The target was a DUF6247 family protein from the Streptosporangiaceae, or possibly one domain of it. Its site was a helical surface in which charged and polar side chains lay among aromatic and aliphatic ones. The binder was a nanobody of 126 residues, numbered here sequentially along the chain.

Target sequence: MTAEPHDLIGVRTPEQIVESLKIDRTPRDIRACLPPADREYFDRDYRQAMVKATEELDLAPVNALLAHWWHVARMKATRGV

Starting nanobody: DVQLVESGGGLVQAGGSLRVSCAASGRIFLVVYMGWFRQAPGKEREFVAAIRNFLGPTYYADSVKGRFTISRDSAKNTVYLQMNSLKPEDTAVYYCAASLTHREDIVRSPSAYNYWGQGTQVTVSS

Co-folded model of the target and the binder:
Amino acid sequence: MTAEPHDLIGVRTPEQIVESLKIDRTPRDIRACLPPADREYFDRDYRQAMVKATEELDLAPVNALLAHWWHVARMKATRGV
Amino acid sequence: DVQLVESGGGLVQAGGSLRVSCAASGRIFLVVYMGWFRQAPGKEREFVAAIRNFLGPTYYADSVKGRFTISRDSAKNTVYLQMNSLKPEDTAVYYCAASLTHREDIVRSPSAYNYWGQGTQVTVSS
Repeated sequence: MTAEPHDLIGVRTPEQIVESLKIDRTPRDIRACLPPADREYFDRDYRQAMVKATEELDLAPVNALLAHWWHVARMKATRGV
Repeated sequence: DVQLVESGGGLVQAGGSLRVSCAASGRIFLVVYMGWFRQAPGKEREFVAAIRNFLGPTYYADSVKGRFTISRDSAKNTVYLQMNSLKPEDTAVYYCAASLTHREDIVRSPSAYNYWGQGTQVTVSS
């Protein structure tokens, strides 16, 4: 029973964020774990990747982008930003 | 952290072509931009080209537009700079650089780059 998951990043501890990212790696889950300042960059990257994936009928660009942002979210959680 | 190794430099005649490469290793998952800079003797390091890792747009200095092409092979974690129609003014040490910033507005600045290679000499004879 949670509020909207993406609104809680500022409340969770770094350990809770890291543990969540082990299981939940959807675009929504990754975005929710980013500091607000980074979400604009994520949104732009994600939109561009989805356009490319749609045109090429290939999800590889989306998967590569999500892997990158997953590492960013984890890194920012452990560094307190 | 991130290690960058340039290769492919050499001597080439004006009008010729050369491709330099930059192999990246280490914690490369965080890298957002790869760039090429160059420095001629007695001059400051100058921006040549950059590429955003996943969804490139590419960026070029005006002096190289139309002649140089930056590209990336993600399977090899390698960035290339194809240099065509080379001029003596292109003679320099070419440095590969990697940035962790998502800010595209500063990618032309050396200060935006966290990691640098050792450089590879490109010499264009007339």

All structures and outcomes were computed rather than measured, with the effect of each substitution inferred from the predicted interface. Every round began from the best design so far, called the baseline.

At the start, all three of the nanobody's binding loops met the target. In CDR1, Phe29 and Leu30 lay against target His71. In CDR2, Phe54 and Leu55 shared target Leu65, and Arg52 formed a salt bridge with target Asp45. In CDR3, His102 rested against target Tyr41, Trp69 and Val72 and hydrogen-bonded to target His68, while Glu104 paired with target Arg44.

With p.Leu30Ala introduced into CDR1 in the first round, the predicted affinity fell. Leucine had covered target His71, Val72 and Met75, whereas alanine reached only Met75. A methyl group was probably too small to bury this largely nonpolar patch, and leucine was retained.

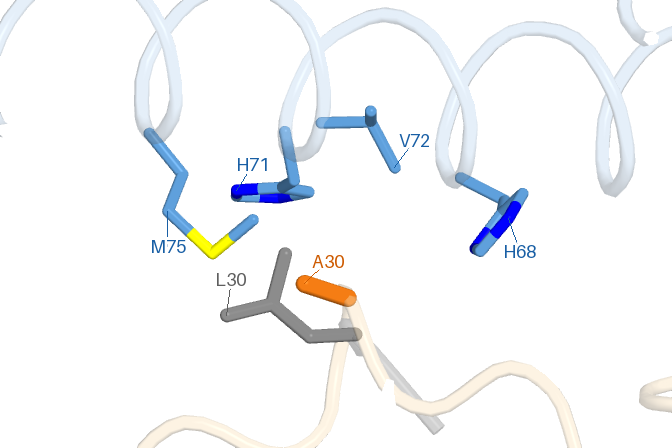
The p.Leu30Ala substitution beside target His68, His71, Val72 and Met75, with the old side chain gray, the new one orange and target residues blue. Each close-up shows one of several predicted models, with close polar atoms joined by dashes; some don't hold up in repeat predictions, and the text doesn't count them.

With p.Glu104Asp in CDR3, the binder was predicted to rank alongside the baseline. Aspartate, shorter by one methylene, gave up the salt bridge and only grazed target Arg44. Elsewhere, binder Arg52 gained a hydrogen bond to target Gln48, binder His102 gained a backbone hydrogen bond to Arg44, and binder Phe54 lost touch with target Ala64. The salt bridge seemed either dispensable or readily offset. The baseline was unchanged.

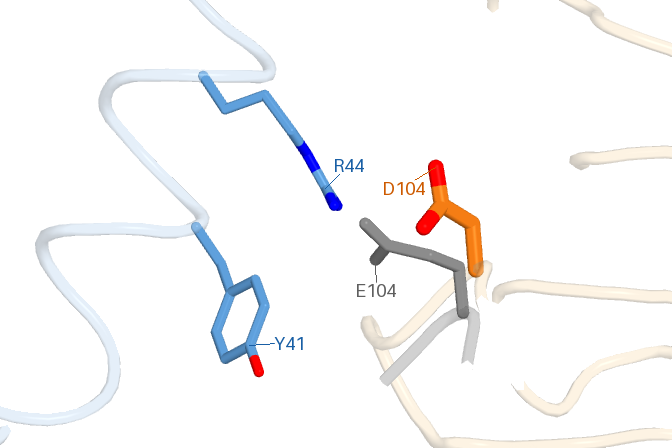
The p.Glu104Asp substitution with target Tyr41 and Arg44.

The p.Arg103Gly variant, also in CDR3, showed poorer predicted binding. Both arginine and glycine merely brushed target Tyr41, so the contacts did not explain the loss. Glycine may have loosened the loop next to the well-engaged binder His102. Arginine stayed.

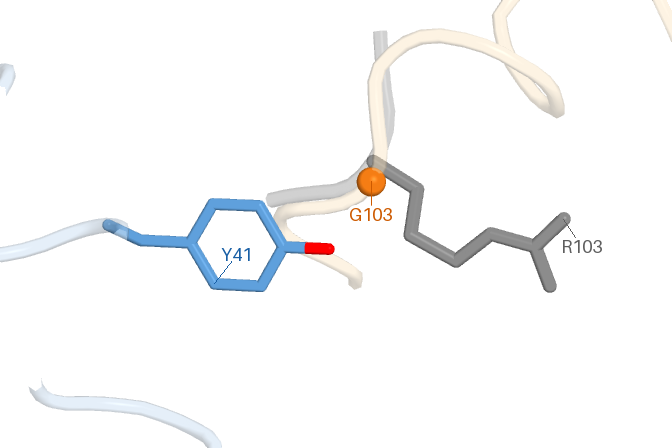
The p.Arg103Gly substitution next to target Tyr41.

Relative to the baseline, p.Val31Ser, p.Arg52Trp and p.Arg103Phe, one in each loop, made the nanobody a far poorer binder in the prediction. No reliable complex emerged. Val31 and Arg103 had only skimmed target His68 and Tyr41, respectively, while Arg52 had paired with target Asp45. A bulky indole may have suited that charged spot badly, but the three effects could not be separated, and the set was discarded.

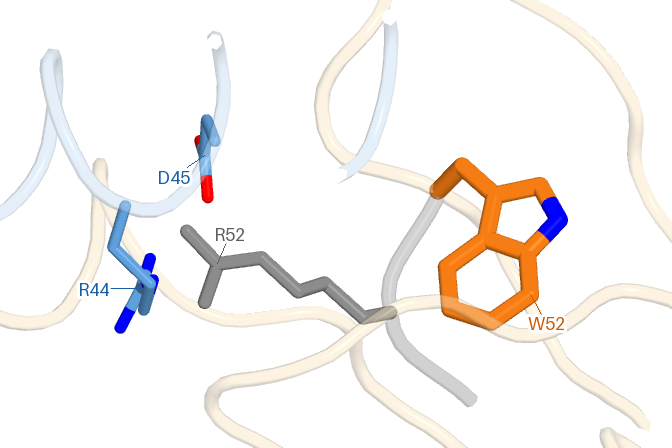
The p.Arg52Trp substitution with target Arg44 and Asp45.

With p.Val32Tyr introduced into CDR1, the predicted affinity rose. Valine had scarcely reached target His68. Tyrosine lay against both His68 and target Asp45 and hydrogen-bonded to Asp45 and target Arg44. Its advantage probably came from a broad ring tipped with a hydroxyl that can both donate and accept hydrogen bonds, joining two parts of the site. Binder Arg52 also gained a hydrogen bond to target Gln48, and binder His102 a backbone bond to Arg44, although binder Glu104 lost its salt bridge. This variant became the baseline.

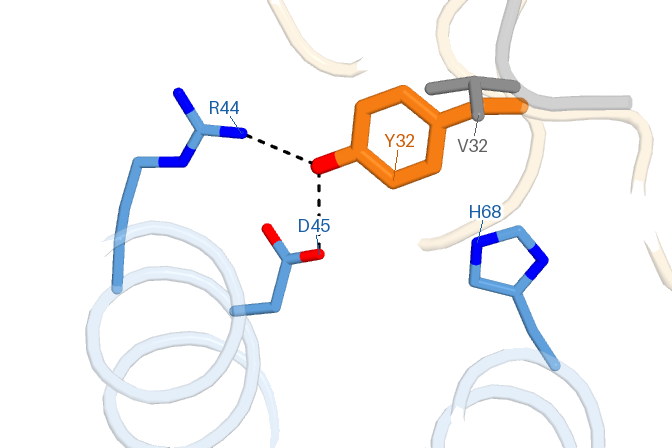
The p.Val32Tyr substitution among target Arg44, Asp45 and His68.

With p.Leu30Tyr, p.Leu55Met and p.His102Asp, spread over the three loops, the binder was expected to rank far below the baseline. It could not be placed on the target with confidence. Leu30 had covered the patch around target Val72, and Leu55 had by then settled against target Gln48, Ala49, Lys52 and Pro61. His102 had combined hydrogen bonding with a seat among aromatic and aliphatic groups, where a carboxylate would plausibly be costly to bury. No single cause was isolated, and none of the three was kept.

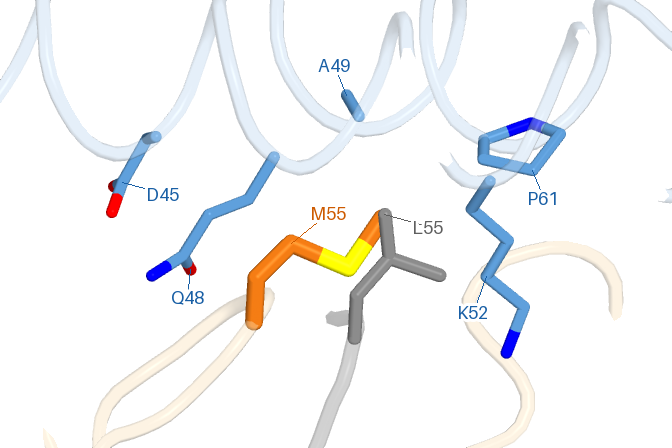
The p.Leu55Met substitution with target Asp45, Gln48, Ala49, Lys52 and Pro61.

The p.Arg52Leu variant, in CDR2, showed essentially unchanged predicted binding. Arginine had formed a salt bridge with target Asp45 and a hydrogen bond with target Gln48, but it also sat near the positive charge of target Arg44. Leucine made no lasting contact. Attraction and repulsion may have roughly cancelled, so that removing both cost little. The baseline kept arginine.

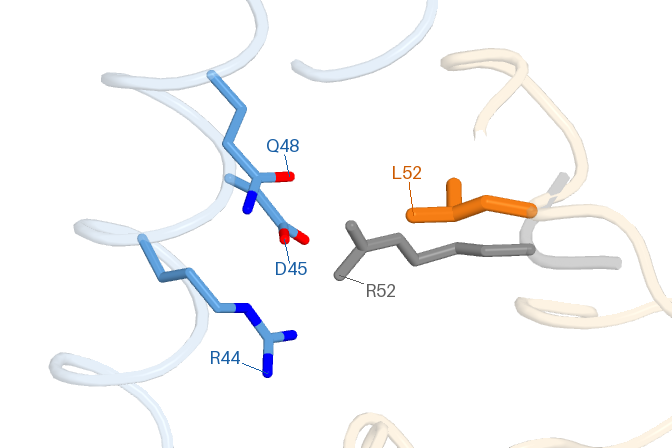
The p.Arg52Leu substitution near target Arg44, Asp45 and Gln48.

Relative to the baseline, p.Tyr32Asn in CDR1 gave a much poorer predicted binder. The model found no dependable binding arrangement. An amide can form hydrogen bonds, but asparagine presumably lacked the length and flat surface with which tyrosine had reached target Arg44 and Asp45 while resting on target His68. Tyrosine remained.

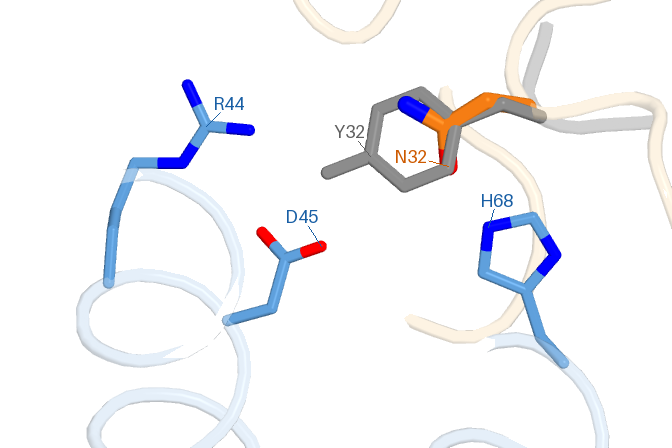
The p.Tyr32Asn substitution with target Arg44, Asp45 and His68.

With p.Phe54Pro introduced into CDR2, the predicted affinity fell sharply. Phenylalanine had spread across target Ala64, Leu65 and His68, whereas the proline variant had no well-defined position on the target. Proline both removed the aromatic surface and constrained the backbone, and either could have been responsible. It was not adopted.

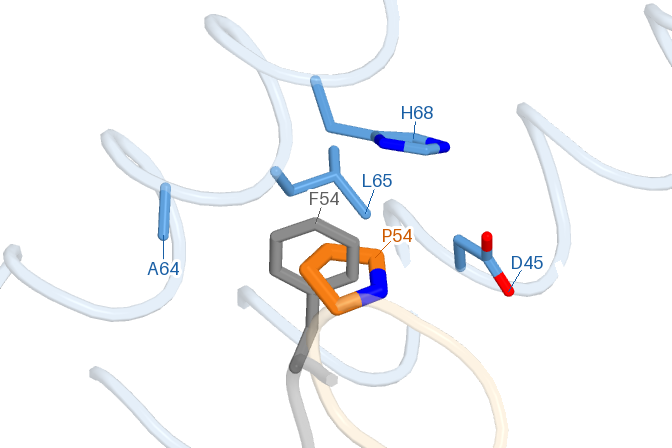
The p.Phe54Pro substitution with target Asp45, Ala64, Leu65 and His68.

With p.Phe29Asp in CDR1, p.Phe54Tyr in CDR2 and p.Asn114Asp in CDR3, the binder was predicted to rank above the baseline. Asp29 gave up phenylalanine's contact with target Ala67 but kept the backbone hydrogen bond to target His68. It still lay against target His71 and now hydrogen-bonded to it too, as suits a carboxylate beside an imidazole. Tyr54 preserved the ring contacts with target Ala64, Leu65 and His68, and position 114 stayed clear of the target. The new hydrogen bond was a plausible contributor, but credit belonged to the set, and all three entered the baseline.

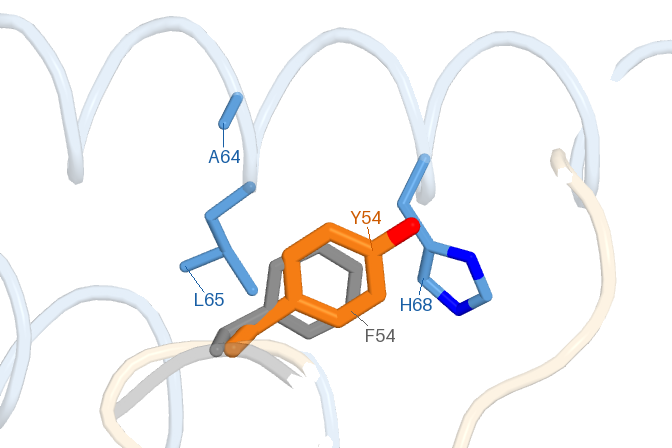
The p.Phe54Tyr substitution against target Ala64, Leu65 and His68.

The variant combining p.Asp29Phe, p.Val31Ala and p.Tyr32Val, all in CDR1, showed far poorer predicted binding. No credible complex was obtained. Two of the substitutions restored starting residues, removing the side chains that had hydrogen-bonded to target His71, Arg44 and Asp45, and the third trimmed a residue at the fringe of target His68. Their individual shares were unknown, and the baseline stood.

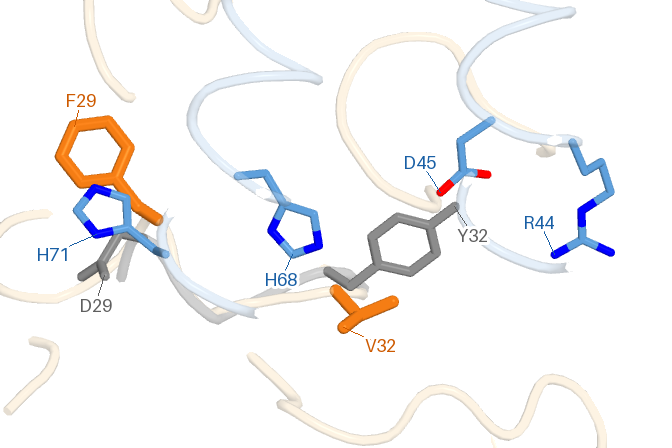
The p.Asp29Phe and p.Tyr32Val substitutions with target Arg44, Asp45, His68 and His71.

Relative to the baseline, p.Leu55Asn in CDR2 left the nanobody an equivalent binder in the prediction. Leucine had rested against target Gln48, Ala49 and Lys52, and asparagine held on to the latter two. This partly polar surface apparently accepted an amide about as well as a hydrocarbon of similar size. Leucine was kept.

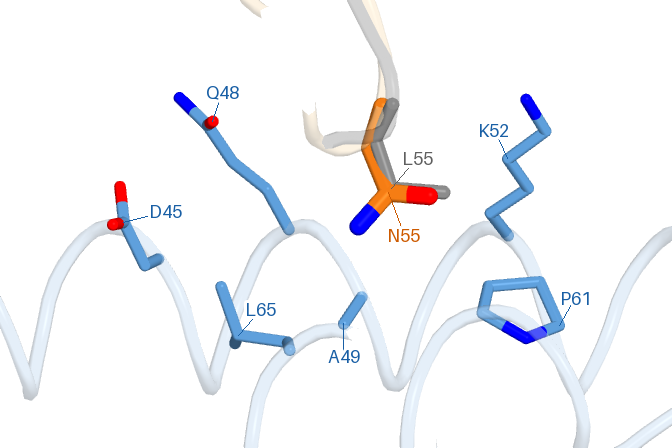
The p.Leu55Asn substitution with target Asp45, Gln48, Ala49, Lys52, Pro61 and Leu65.

With p.Tyr32Leu, p.Leu55Asn and p.His102Leu introduced together, one per loop, the predicted affinity dropped steeply. The model could not settle on a bound structure. Since Asn55 had been tolerated alone, suspicion fell on the two new leucines. Neither could supply the ring or side-chain hydrogen bonding of Tyr32 and His102, which had both engaged target Arg44 and His68. The set was dropped.

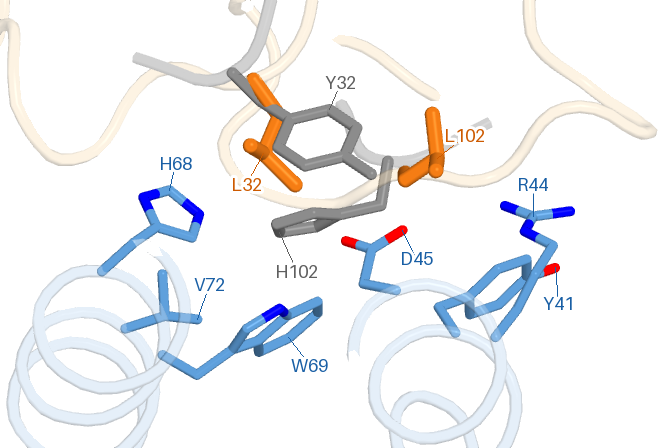
The p.His102Leu and p.Tyr32Leu substitutions with target Tyr41, Arg44, Asp45, His68, Trp69 and Val72.

With p.Glu104Asn in CDR3, the binder was expected to rank level with the baseline. Glutamate was by then only glancing off target Arg44, and asparagine did the same. As with the earlier aspartate, the result suggested that an ion pair here mattered little. Glutamate stayed in place.

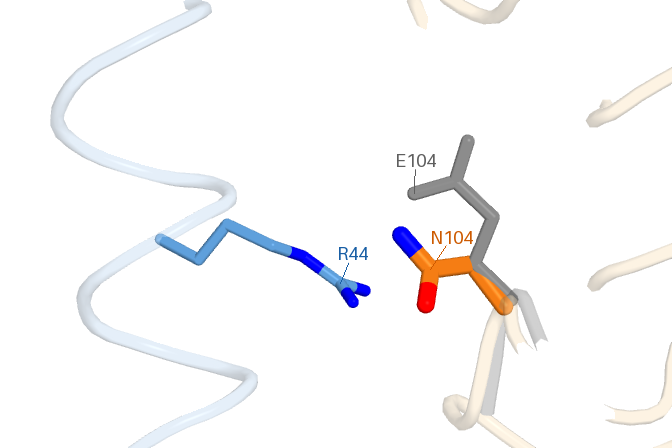
The p.Glu104Asn substitution beside target Arg44.

The p.Pro57Asn variant, in CDR2, showed better predicted binding. Proline had made no persistent contact, and asparagine came only lightly against target Gln48, while binder Leu55 gained contact with target Asp45. So small a direct contact hardly explained the gain; releasing proline's backbone constraint may have let the loop settle more closely. Asn57 joined the baseline.

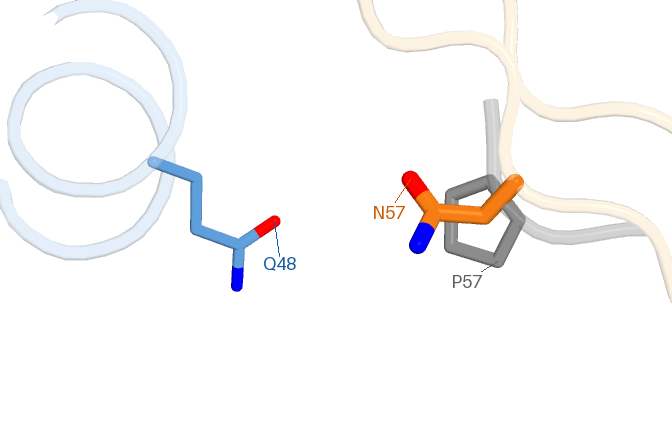
The p.Pro57Asn substitution near target Gln48.

Relative to the baseline, p.Arg27Lys and p.Tyr32Pro in CDR1, with p.Leu55Gly in CDR2, produced a far poorer predicted binder. Lys27 lost arginine's faint contact with target His71. Pro32 still met target His68 but made neither of tyrosine's hydrogen bonds. Gly55 exchanged leucine's contacts with target Asp45, Gln48 and Ala49 for a backbone hydrogen bond to target Lys52. Binder Tyr54 now touched and hydrogen-bonded to Asp45, while binder Asp29 lost its bond to His71. The new bonds apparently could not offset the combined losses, and the variant was set aside.

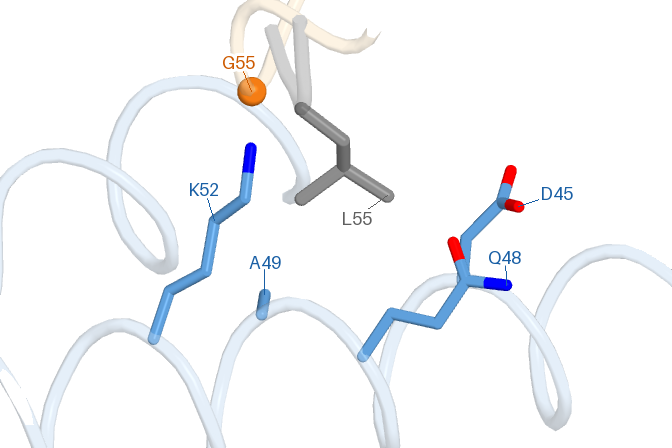
The p.Leu55Gly substitution with target Asp45, Gln48, Ala49 and Lys52.

With p.Tyr32Val introduced alone into CDR1, the predicted affinity fell. Valine again made only marginal contact with target His68 and none with target Arg44 or Asp45, and binder Arg52 lost its hydrogen bond to target Gln48. This reversal indicated that tyrosine still mattered after the intervening gains, so it was retained.

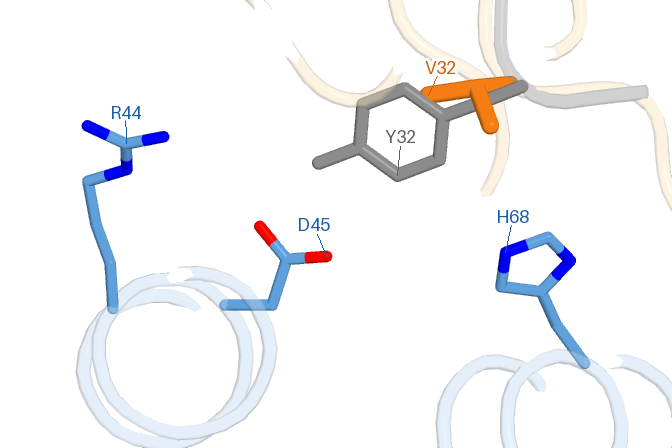
The p.Tyr32Val substitution with target Arg44, Asp45 and His68.

With p.Arg27Leu and p.Tyr32Ala in CDR1 and p.Tyr54Gly in CDR2, the binder was predicted to rank far below the baseline. Ala32 only brushed target His68, and Gly54 only skirted the patch that tyrosine had covered. Leu27 met target Arg79, and binder Leu30, Leu55 and Asn57 gained contacts with target Lys76, Leu65 and Gln48, respectively. However, binder Asp29 lost its backbone bond to His68, Leu30 left target His71, and binder His102 left target Val72. Removing both rings probably unseated the middle of the interface, though the substitutions were not separated. The baseline held.

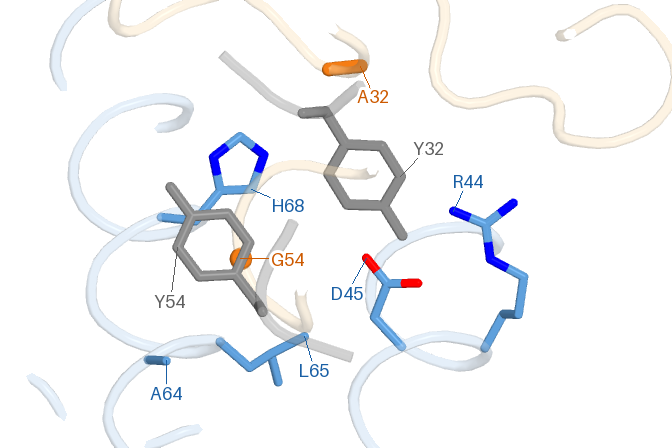
The p.Tyr54Gly and p.Tyr32Ala substitutions with target Arg44, Asp45, Ala64, Leu65 and His68.

The variant carrying p.Arg52Ser and p.Tyr54Lys in CDR2 and p.Arg103Ile in CDR3 showed much poorer predicted binding. Its placement on the target was unreliable. Arg52 had hydrogen-bonded to target Gln48, Arg103 had come to rest against target Tyr41, and Tyr54 had covered target Ala64, Leu65 and His68. Lysine seemed ill suited to that largely nonpolar patch, but it could not be singled out. None of the three was carried forward.

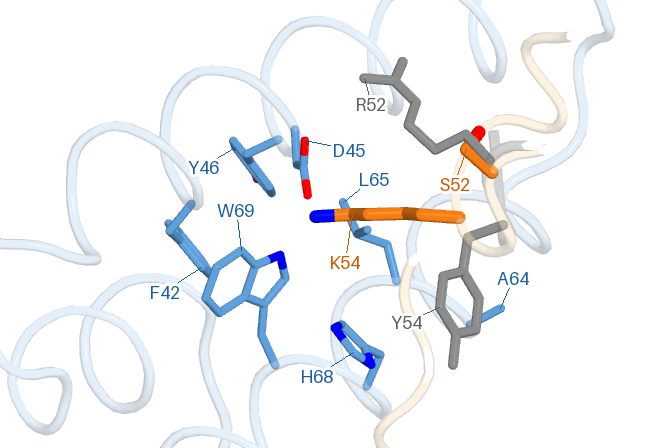
The p.Tyr54Lys and p.Arg52Ser substitutions, laid onto the earlier design's pose, with target Asp45, Ala64, Leu65, His68 and Trp69.

The best design overall therefore carried p.Phe29Asp, p.Val32Tyr, p.Phe54Tyr, p.Pro57Asn and p.Asn114Asp. It was predicted to bind far better than the starting nanobody, and its interface was modelled with confidence.

Final nanobody: DVQLVESGGGLVQAGGSLRVSCAASGRIDLVYYMGWFRQAPGKEREFVAAIRNYLGNTYYADSVKGRFTISRDSAKNTVYLQMNSLKPEDTAVYYCAASLTHREDIVRSPSAYDYWGQGTQVTVSS

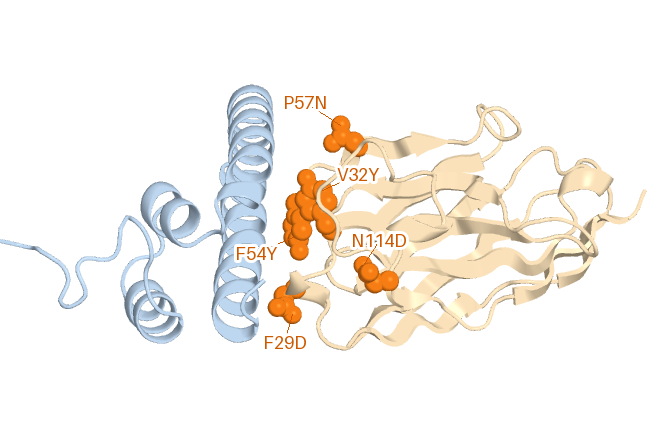
The whole final complex, with the target pale blue, the binder pale orange and the side chains that differ from the start as orange spheres.

The predictions favored a binder that surrounded target His68 with rings. The clearest preference was for tyrosine at binder position 32, reaching from His68 to target Arg44 and Asp45. Position 54 appeared to need an aromatic side chain over target Ala64 and Leu65. His102 combined hydrogen bonding with contact against target Tyr41, Trp69 and Val72, although it was never replaced alone. Beside these, the predictions favored leucine over alanine at position 30, facing target Val72 and Met75, asparagine over proline at 57, and Asp29 beside target His71 as part of a combined change.

Binder positions 52, 55 and 104 tolerated the single substitutions tried, and their salt bridges, where present, appeared expendable. The changes to avoid, according to the predictions, were smaller side chains at 30 and 32, proline at 54, glycine at 103, and combinations that removed the ring at 32, 54 or 102.